Designing a Minibinder Against a Bacterial DUF6883 Protein

The target was a bacterial DUF6883 domain-containing protein: MKLPHADRLEIPKAKVVEYLLSSTHRAGRGKAGFFSAFGFQVSSWEALADALRQQARDNAVTLSEDTPFGTRYVIEGPLAASNGRQLQVRTVWFIDEGGQVPRFVTAYPLKRRMP

The starting binder had this sequence: MDYEKVIRKIKNLEELKEKIQKKLKEYGYNGLSDYDLKVKIKETSLGLALYVLINGNYLEFQYNKSIGYGDEEFKDFKKIVEEVLKEIKKELNQ

All structures and effects described here were computed, and none has been confirmed by experiment.

The first round put serine in place of binder Asn55 and leucine in place of Glu72, both in loops. Asn55 had hydrogen-bonded to the target's Lys15 and Tyr19 and lain against Val105, while Glu72 had paired with target Lys31 and touched Tyr108. In this variant, the predicted interaction was greatly weakened, and the starting binder remained the working design. No reliable pose emerged, so the loss could not be traced to particular contacts.

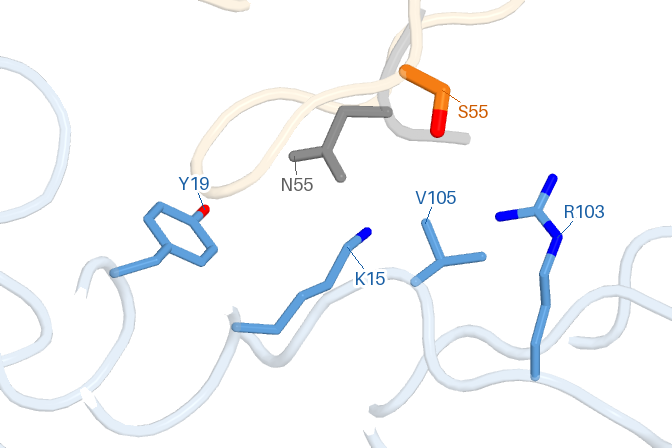
Serine in place of Asn55 near target Lys15, Tyr19 and Val105, with the old side chain gray, the new one orange and target residues blue. Only one of the repeated predictions is pictured each time, with dashes for its possible hydrogen bonds; the discussion ignores those that don't recur across predictions.

The second round introduced arginine in place of Lys42, a strand residue with no regular target contact, and glutamine in place of helical Glu73, which had touched target Ala27 and formed a salt bridge with Lys31. Under these substitutions, predicted binding was worse, and both were dropped. Arg42 only grazed the target. Gln73 still touched Ala27, but its neutral amide could not form the salt bridge, a plausible cost. Binder Asp71 also lost its pairing with target Arg72.

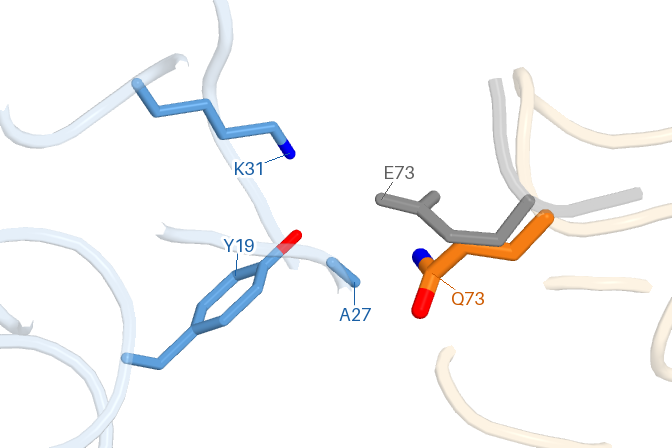
Glutamine in place of Glu73, with target Tyr19, Ala27 and Lys31.

Next came serine in place of Asn30, whose loop backbone had bonded to target His25, and tryptophan in place of Leu53, which had packed from the second strand against target Phe69 and Phe94. Relative to the working design, the pair seemed to disfavor complex formation in the model and was discarded. Ser30 kept the backbone bond, and Trp53 added contact with target Arg72, but binder Tyr35 lost its backbone bond to target Arg103. The bulky indole may have shifted the fit.

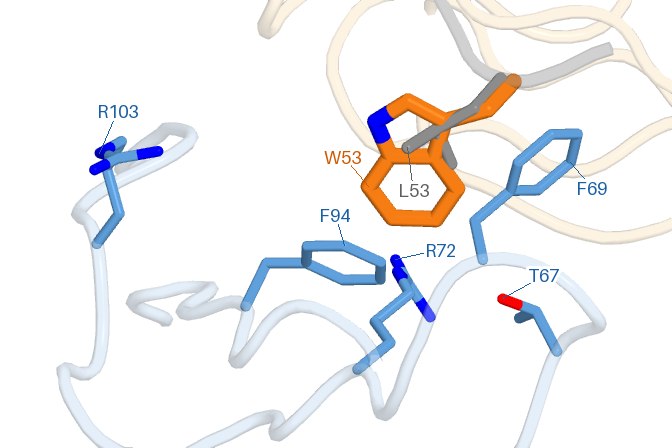
Tryptophan in place of Leu53, with target Phe69, Arg72 and Phe94.

Round four placed phenylalanine at Tyr58, a third-strand residue lying against target Thr67, Pro68 and Phe69, and leucine at Asp71, a loop residue that had paired with target Arg72 and hydrogen-bonded to Tyr108. The computed interaction was weakened, and neither was kept. Phe58 preserved the tyrosine's packing, whereas Leu71 touched target Val92 and Tyr108 without making polar bonds. Losing the carboxylate was the likelier cause.

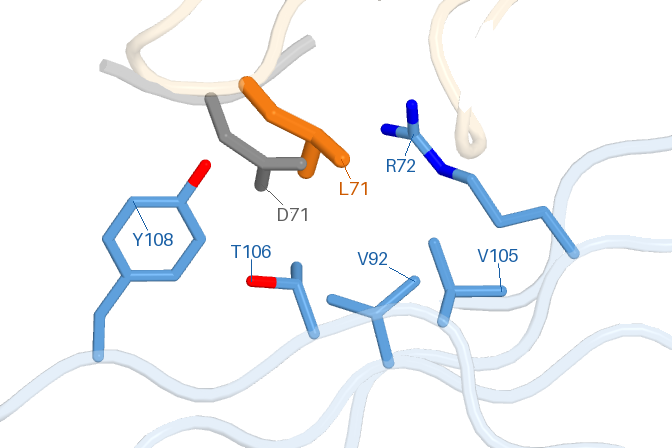
Leucine in place of Asp71, with target Arg72, Val92 and Tyr108.

Round five tested aspartate in place of Gly56, whose loop backbone had bonded to target Arg72, and asparagine in place of helical Asp76, which had paired with target Arg26. Binding was predicted to be worse, so the working design stood. Asp56 gained a salt bridge with target Arg72 and a hydrogen bond to Tyr108, but binder residues 71, 73 and 76 lost their salt bridges. The new acid may simply have competed with Asp71 for the same arginine.

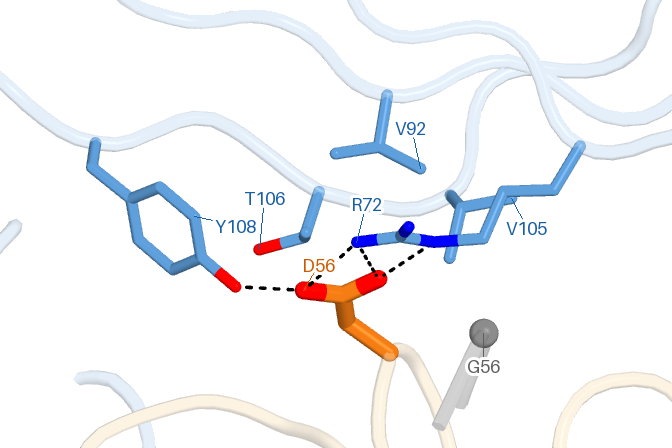
Aspartate in place of Gly56, with target Arg72, Thr106 and Tyr108.

Round six brought phenylalanine in place of Leu32, a loop residue without lasting target contact, and asparagine in place of Tyr51, which had packed from the second strand against target Pro68 and Phe69. In the prediction, these substitutions favored complex formation, and the variant became the working design. Phe32 settled against target Lys15, Tyr19 and His25, while Asn51 retained contact with Phe69. An aromatic ring suits a surface of other rings and lysine methylenes, and this probably helped, though the substitutions were never separated.

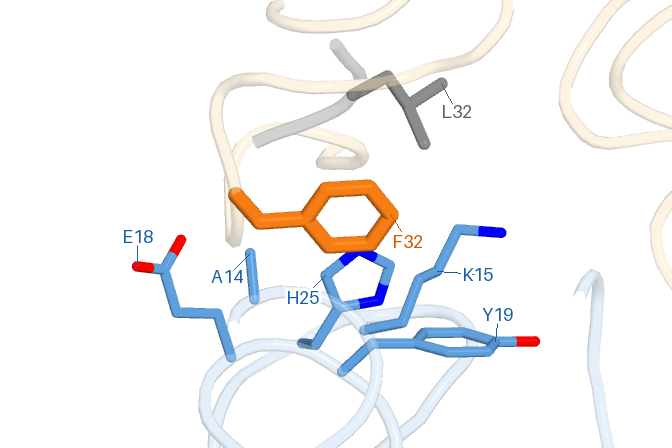
Phenylalanine in place of Leu32 near target Lys15, Tyr19 and His25, with the old binder overlaid on the new pose.

Round seven used lysine in place of loop residue Tyr35, which by then had no steady contact, and arginine in place of Lys38. From the first strand, Lys38 had touched target Phe69 and paired with Asp96, close to the like charge of Arg103. The modelled interaction was strengthened, and both substitutions were carried forward. Lys35 packed against target Arg103 and made a backbone bond to it, despite their shared charge. Arg38 kept the Phe69 contact and lost both the salt bridge and the close approach to Arg103. Better seating around that arginine may have contributed.

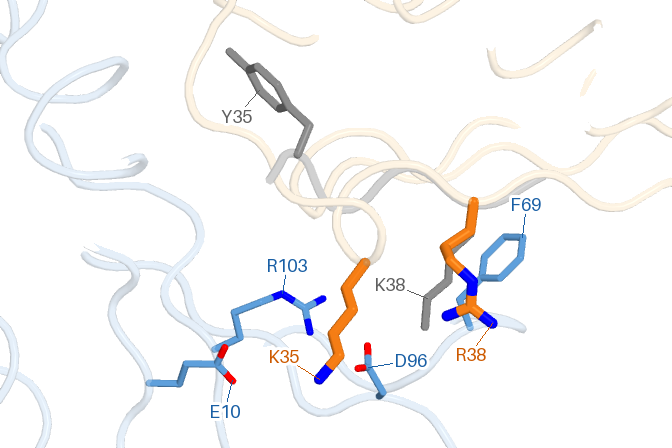
Lysine in place of Tyr35 and arginine in place of Lys38 near target Phe69, Asp96 and Arg103, with the old binder overlaid on the new pose.

In round eight, glutamate took the place of Asp71, still bonded to target Arg72 and Tyr108, and leucine took the place of Glu73, now bonded to target Tyr19 as well as Lys31. Predicted binding was worse, and the pair was set aside. Glu71 merely packed against target Thr106 and Tyr108, and Leu73 against Ala27. This suggested that reach mattered as well as charge at position 71, and that a hydrocarbon was a poor substitute for the acid at 73.

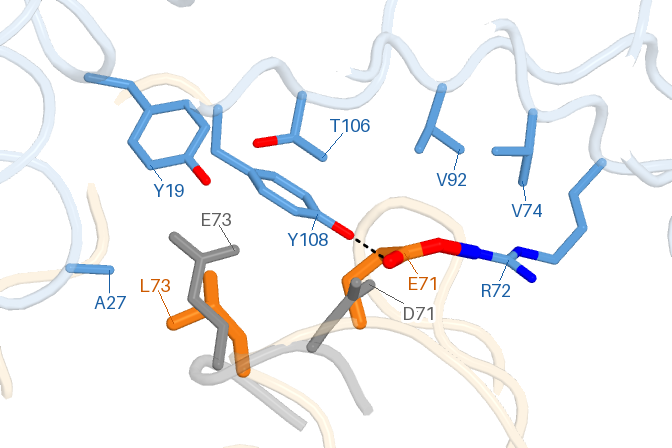
Glutamate in place of Asp71 and leucine in place of Glu73, with target Tyr19, Ala27, Arg72 and Tyr108.

Round nine tried tyrosine in place of Phe32, which rested on target Lys15 and Tyr19, and serine in place of Asp71, the partner of target Arg72 and Tyr108. The model indicated that this strongly disfavored complex formation, and neither was adopted. Tyr32 only brushed target Lys15 and His25, perhaps because its hydroxyl fitted poorly. Ser71 hydrogen-bonded to target Arg72 but offered no charge and lost the bond to Tyr108.

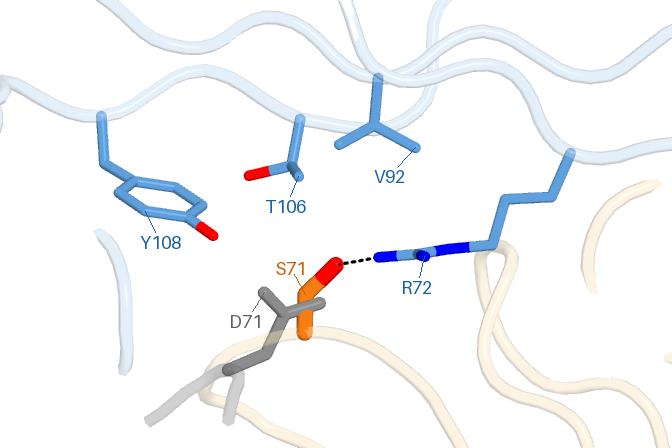
Serine in place of Asp71, with target Arg72, Thr106 and Tyr108.

Round ten combined valine in place of Leu53, which lay against target Phe69 and Phe94, with leucine in place of Glu73, the partner of target Tyr19 and Lys31. The predicted interaction was much weakened, leaving the working design unchanged. Val53 touched only target Phe69, apparently being too short to reach Phe94, and Leu73 again traded polar bonds for contact with Ala27.

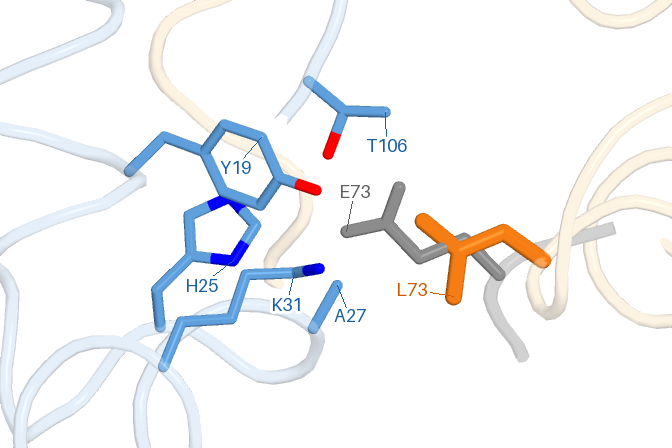
Leucine in place of Glu73, with target Tyr19, Ala27 and Lys31.

Round eleven put histidine in place of Asn30, now just grazing target Glu18 and Tyr19, and lysine in place of Tyr58, which covered target Thr67, Pro68 and Phe69. Computed binding was far worse, and both were dropped. His30 gained hydrogen bonds to target Glu18 and His25, but Lys58 lost contact with Phe69. A flexible, charged chain was probably a poor replacement for a flat ring there.

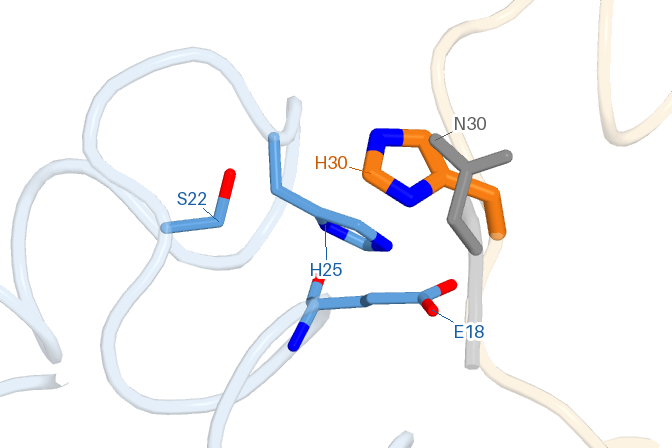
Histidine in place of Asn30, with target Glu18, Ser22 and His25.

Round twelve introduced tyrosine in place of the lightly engaged Asn30 and restored lysine in place of Arg38, which touched target Phe69. Relative to the working design, this was predicted to disfavor complex formation, and it was not retained. Tyr30 packed against target His25 and made a backbone bond to it. Lys38 paired with target Asp96 but again approached Arg103. Repulsion there would fit round seven, although a cost from Tyr30 could not be excluded.

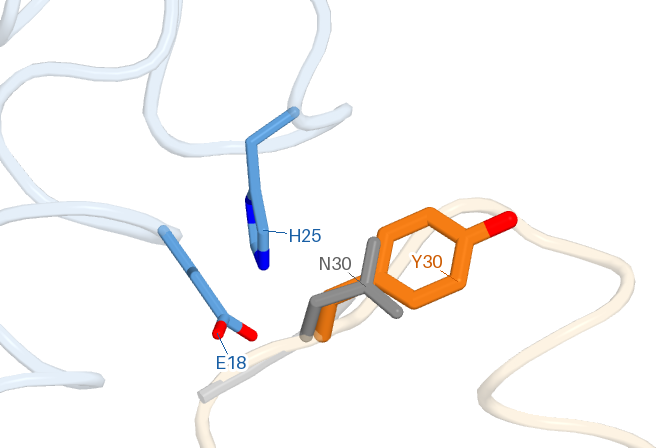
Tyrosine in place of Asn30, with target Glu18 and His25.

Round thirteen tested histidine in place of Arg38 and glutamate in place of Leu53. Both old residues had touched target Phe69, and Leu53 also met Phe94. In this variant, the modelled interaction was greatly weakened, and the working design stood. These contacts persisted, and Glu53 even paired with target Arg103, but binder Lys35 stopped packing against that arginine. Burying a carboxylate beside aromatic rings may have cost more than the salt bridge returned.

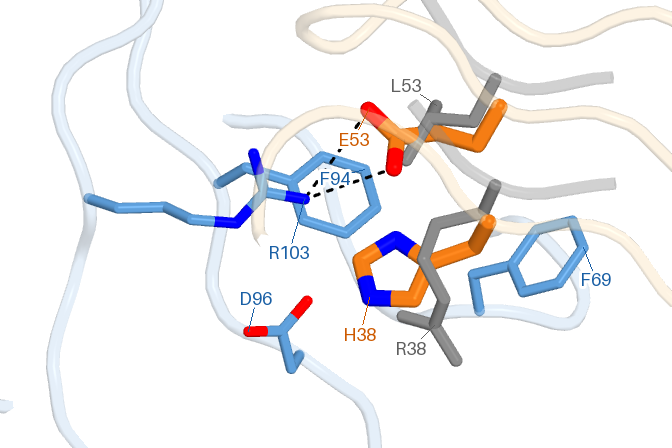
Glutamate in place of Leu53 and histidine in place of Arg38, with target Phe69, Phe94 and Arg103.

Round fourteen placed alanine at Gly68, a fourth-strand residue in faint contact with target Arg72, and valine at Glu73, bonded to target Tyr19 and Lys31. Binding was expected to be far worse, and the variant was discarded. Ala68 made no regular contact, Val73 touched only target Ala27, and binder Phe32 lost its packing on target Lys15 and Tyr19. The acid at 73 may have helped hold this whole region in place.

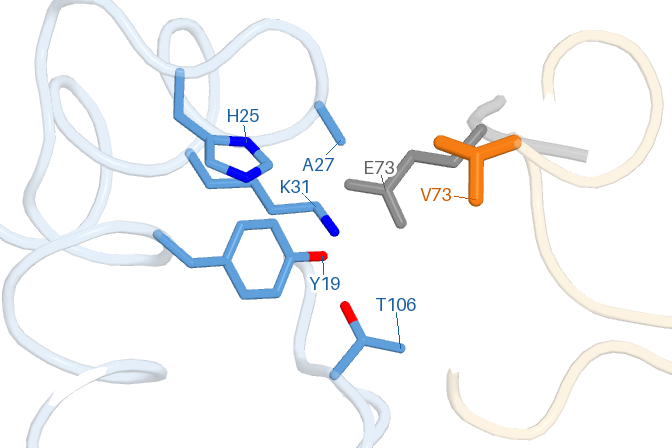
Valine in place of Glu73, with target Tyr19, Ala27 and Lys31.

Round fifteen put tryptophan in place of both Gly56, with its backbone bond to target Arg72, and Tyr58, which lay on target Thr67, Pro68 and Phe69. The pair seemed strongly to disfavor complex formation in the model and was dropped. No trustworthy pose was obtained, so crowding by the large rings remained only a conjecture.

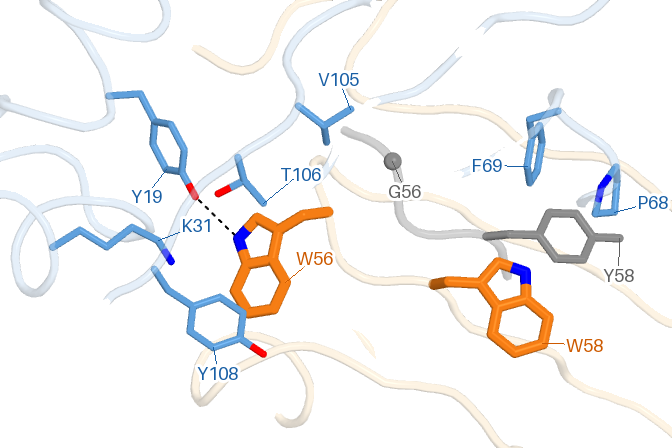
Tryptophan in place of Gly56 and Tyr58, with target Pro68, Phe69, Val105 and Tyr108.

Round sixteen tried phenylalanine in place of Tyr58, still against target Thr67, Pro68 and Phe69, and serine in place of Tyr69, a fourth-strand residue then without steady contact. The predicted interaction was strengthened, and this became the working design. Phe58 kept the same packing, as in round four, while Ser69 hydrogen-bonded to target Glu65. A small hydroxyl-bearing side chain may have suited that acid, although its effect was not isolated.

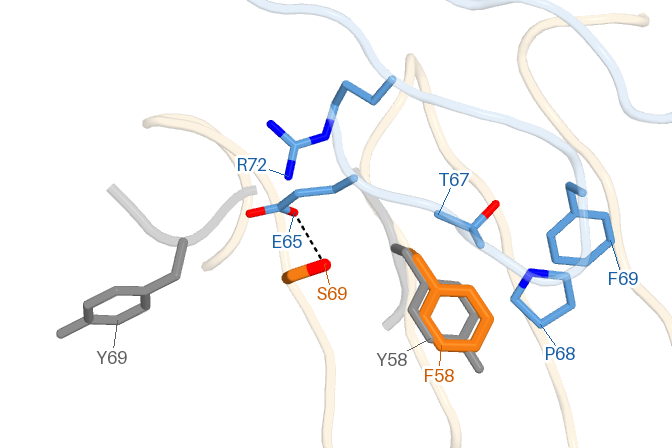
Phenylalanine in place of Tyr58 and serine in place of Tyr69, with target Glu65, Thr67, Pro68 and Phe69.

Round seventeen used histidine in place of Tyr29, a loop residue lying on target His25 and Ala27, and valine in place of Asn55, which bonded to target Lys15 and the backbone of Val105. Predicted binding was far worse, and neither was kept. His29 lost contact with target His25, and Val55 hardly reached Val105. As in round one, removing the amide at 55 accompanied a large loss, suggesting that its hydrogen bonds mattered.

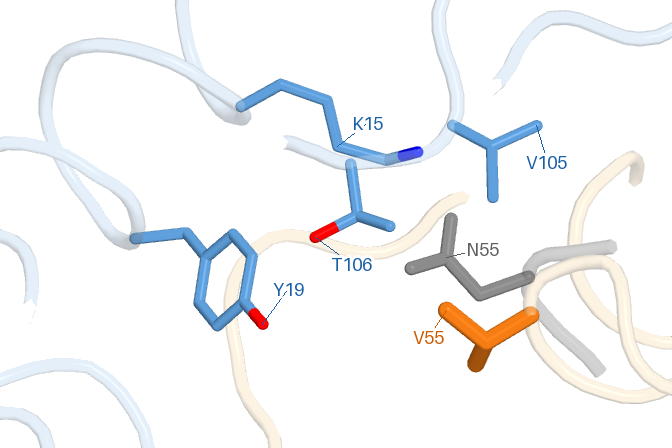
Valine in place of Asn55, with target Lys15, Tyr19 and Val105.

The best design came from round sixteen and carried Phe32, Lys35, Arg38, Asn51, Phe58 and Ser69. Its interface was modelled with confidence, and its predicted binding was far better than that of the starting binder: MDYEKVIRKIKNLEELKEKIQKKLKEYGYNGFSDKDLRVKIKETSLGLALNVLINGNFLEFQYNKSIGSGDEEFKDFKKIVEEVLKEIKKELNQ

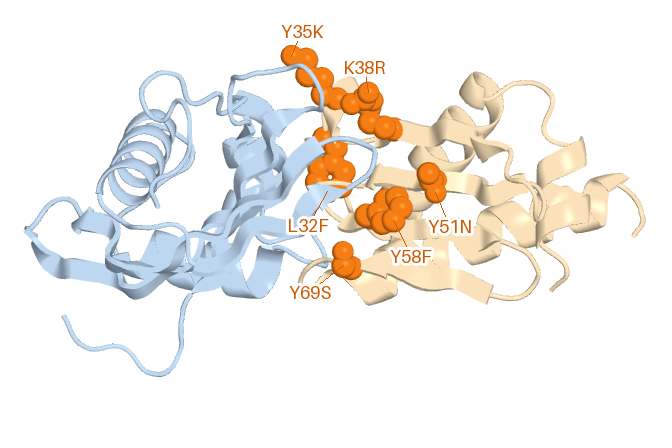
The final complex, with the target pale blue, the binder pale orange and side chains that differ from the start as orange spheres.

Although paired substitutions left individual contributions uncertain, the predictions favored nonpolar side chains of the right size: leucine at binder position 53 against target Phe69 and Phe94, phenylalanine at 58 over Thr67, Pro68 and Phe69, and phenylalanine at 32 against Lys15 and Tyr19. Tyr29 covered target His25 and Ala27, and Asn51 sufficed beside Phe69.

Around these, the predictions favored well-placed polar groups: Asn55 toward target Lys15 and Val105, Asp71 toward Tyr108 near Arg72, Glu73 toward Tyr19 and Lys31, and Ser69 toward Glu65. In the final model, binder Lys35 and Arg38 paired with target Glu10 and Asp96, respectively. The changes to avoid, by these predictions, were removing the acid at 73, replacing Asn55 or Asp71, adding a side chain at Gly56, resizing or charging position 53, and putting lysine or tryptophan at 58. New contacts seldom helped when established ones were lost in exchange.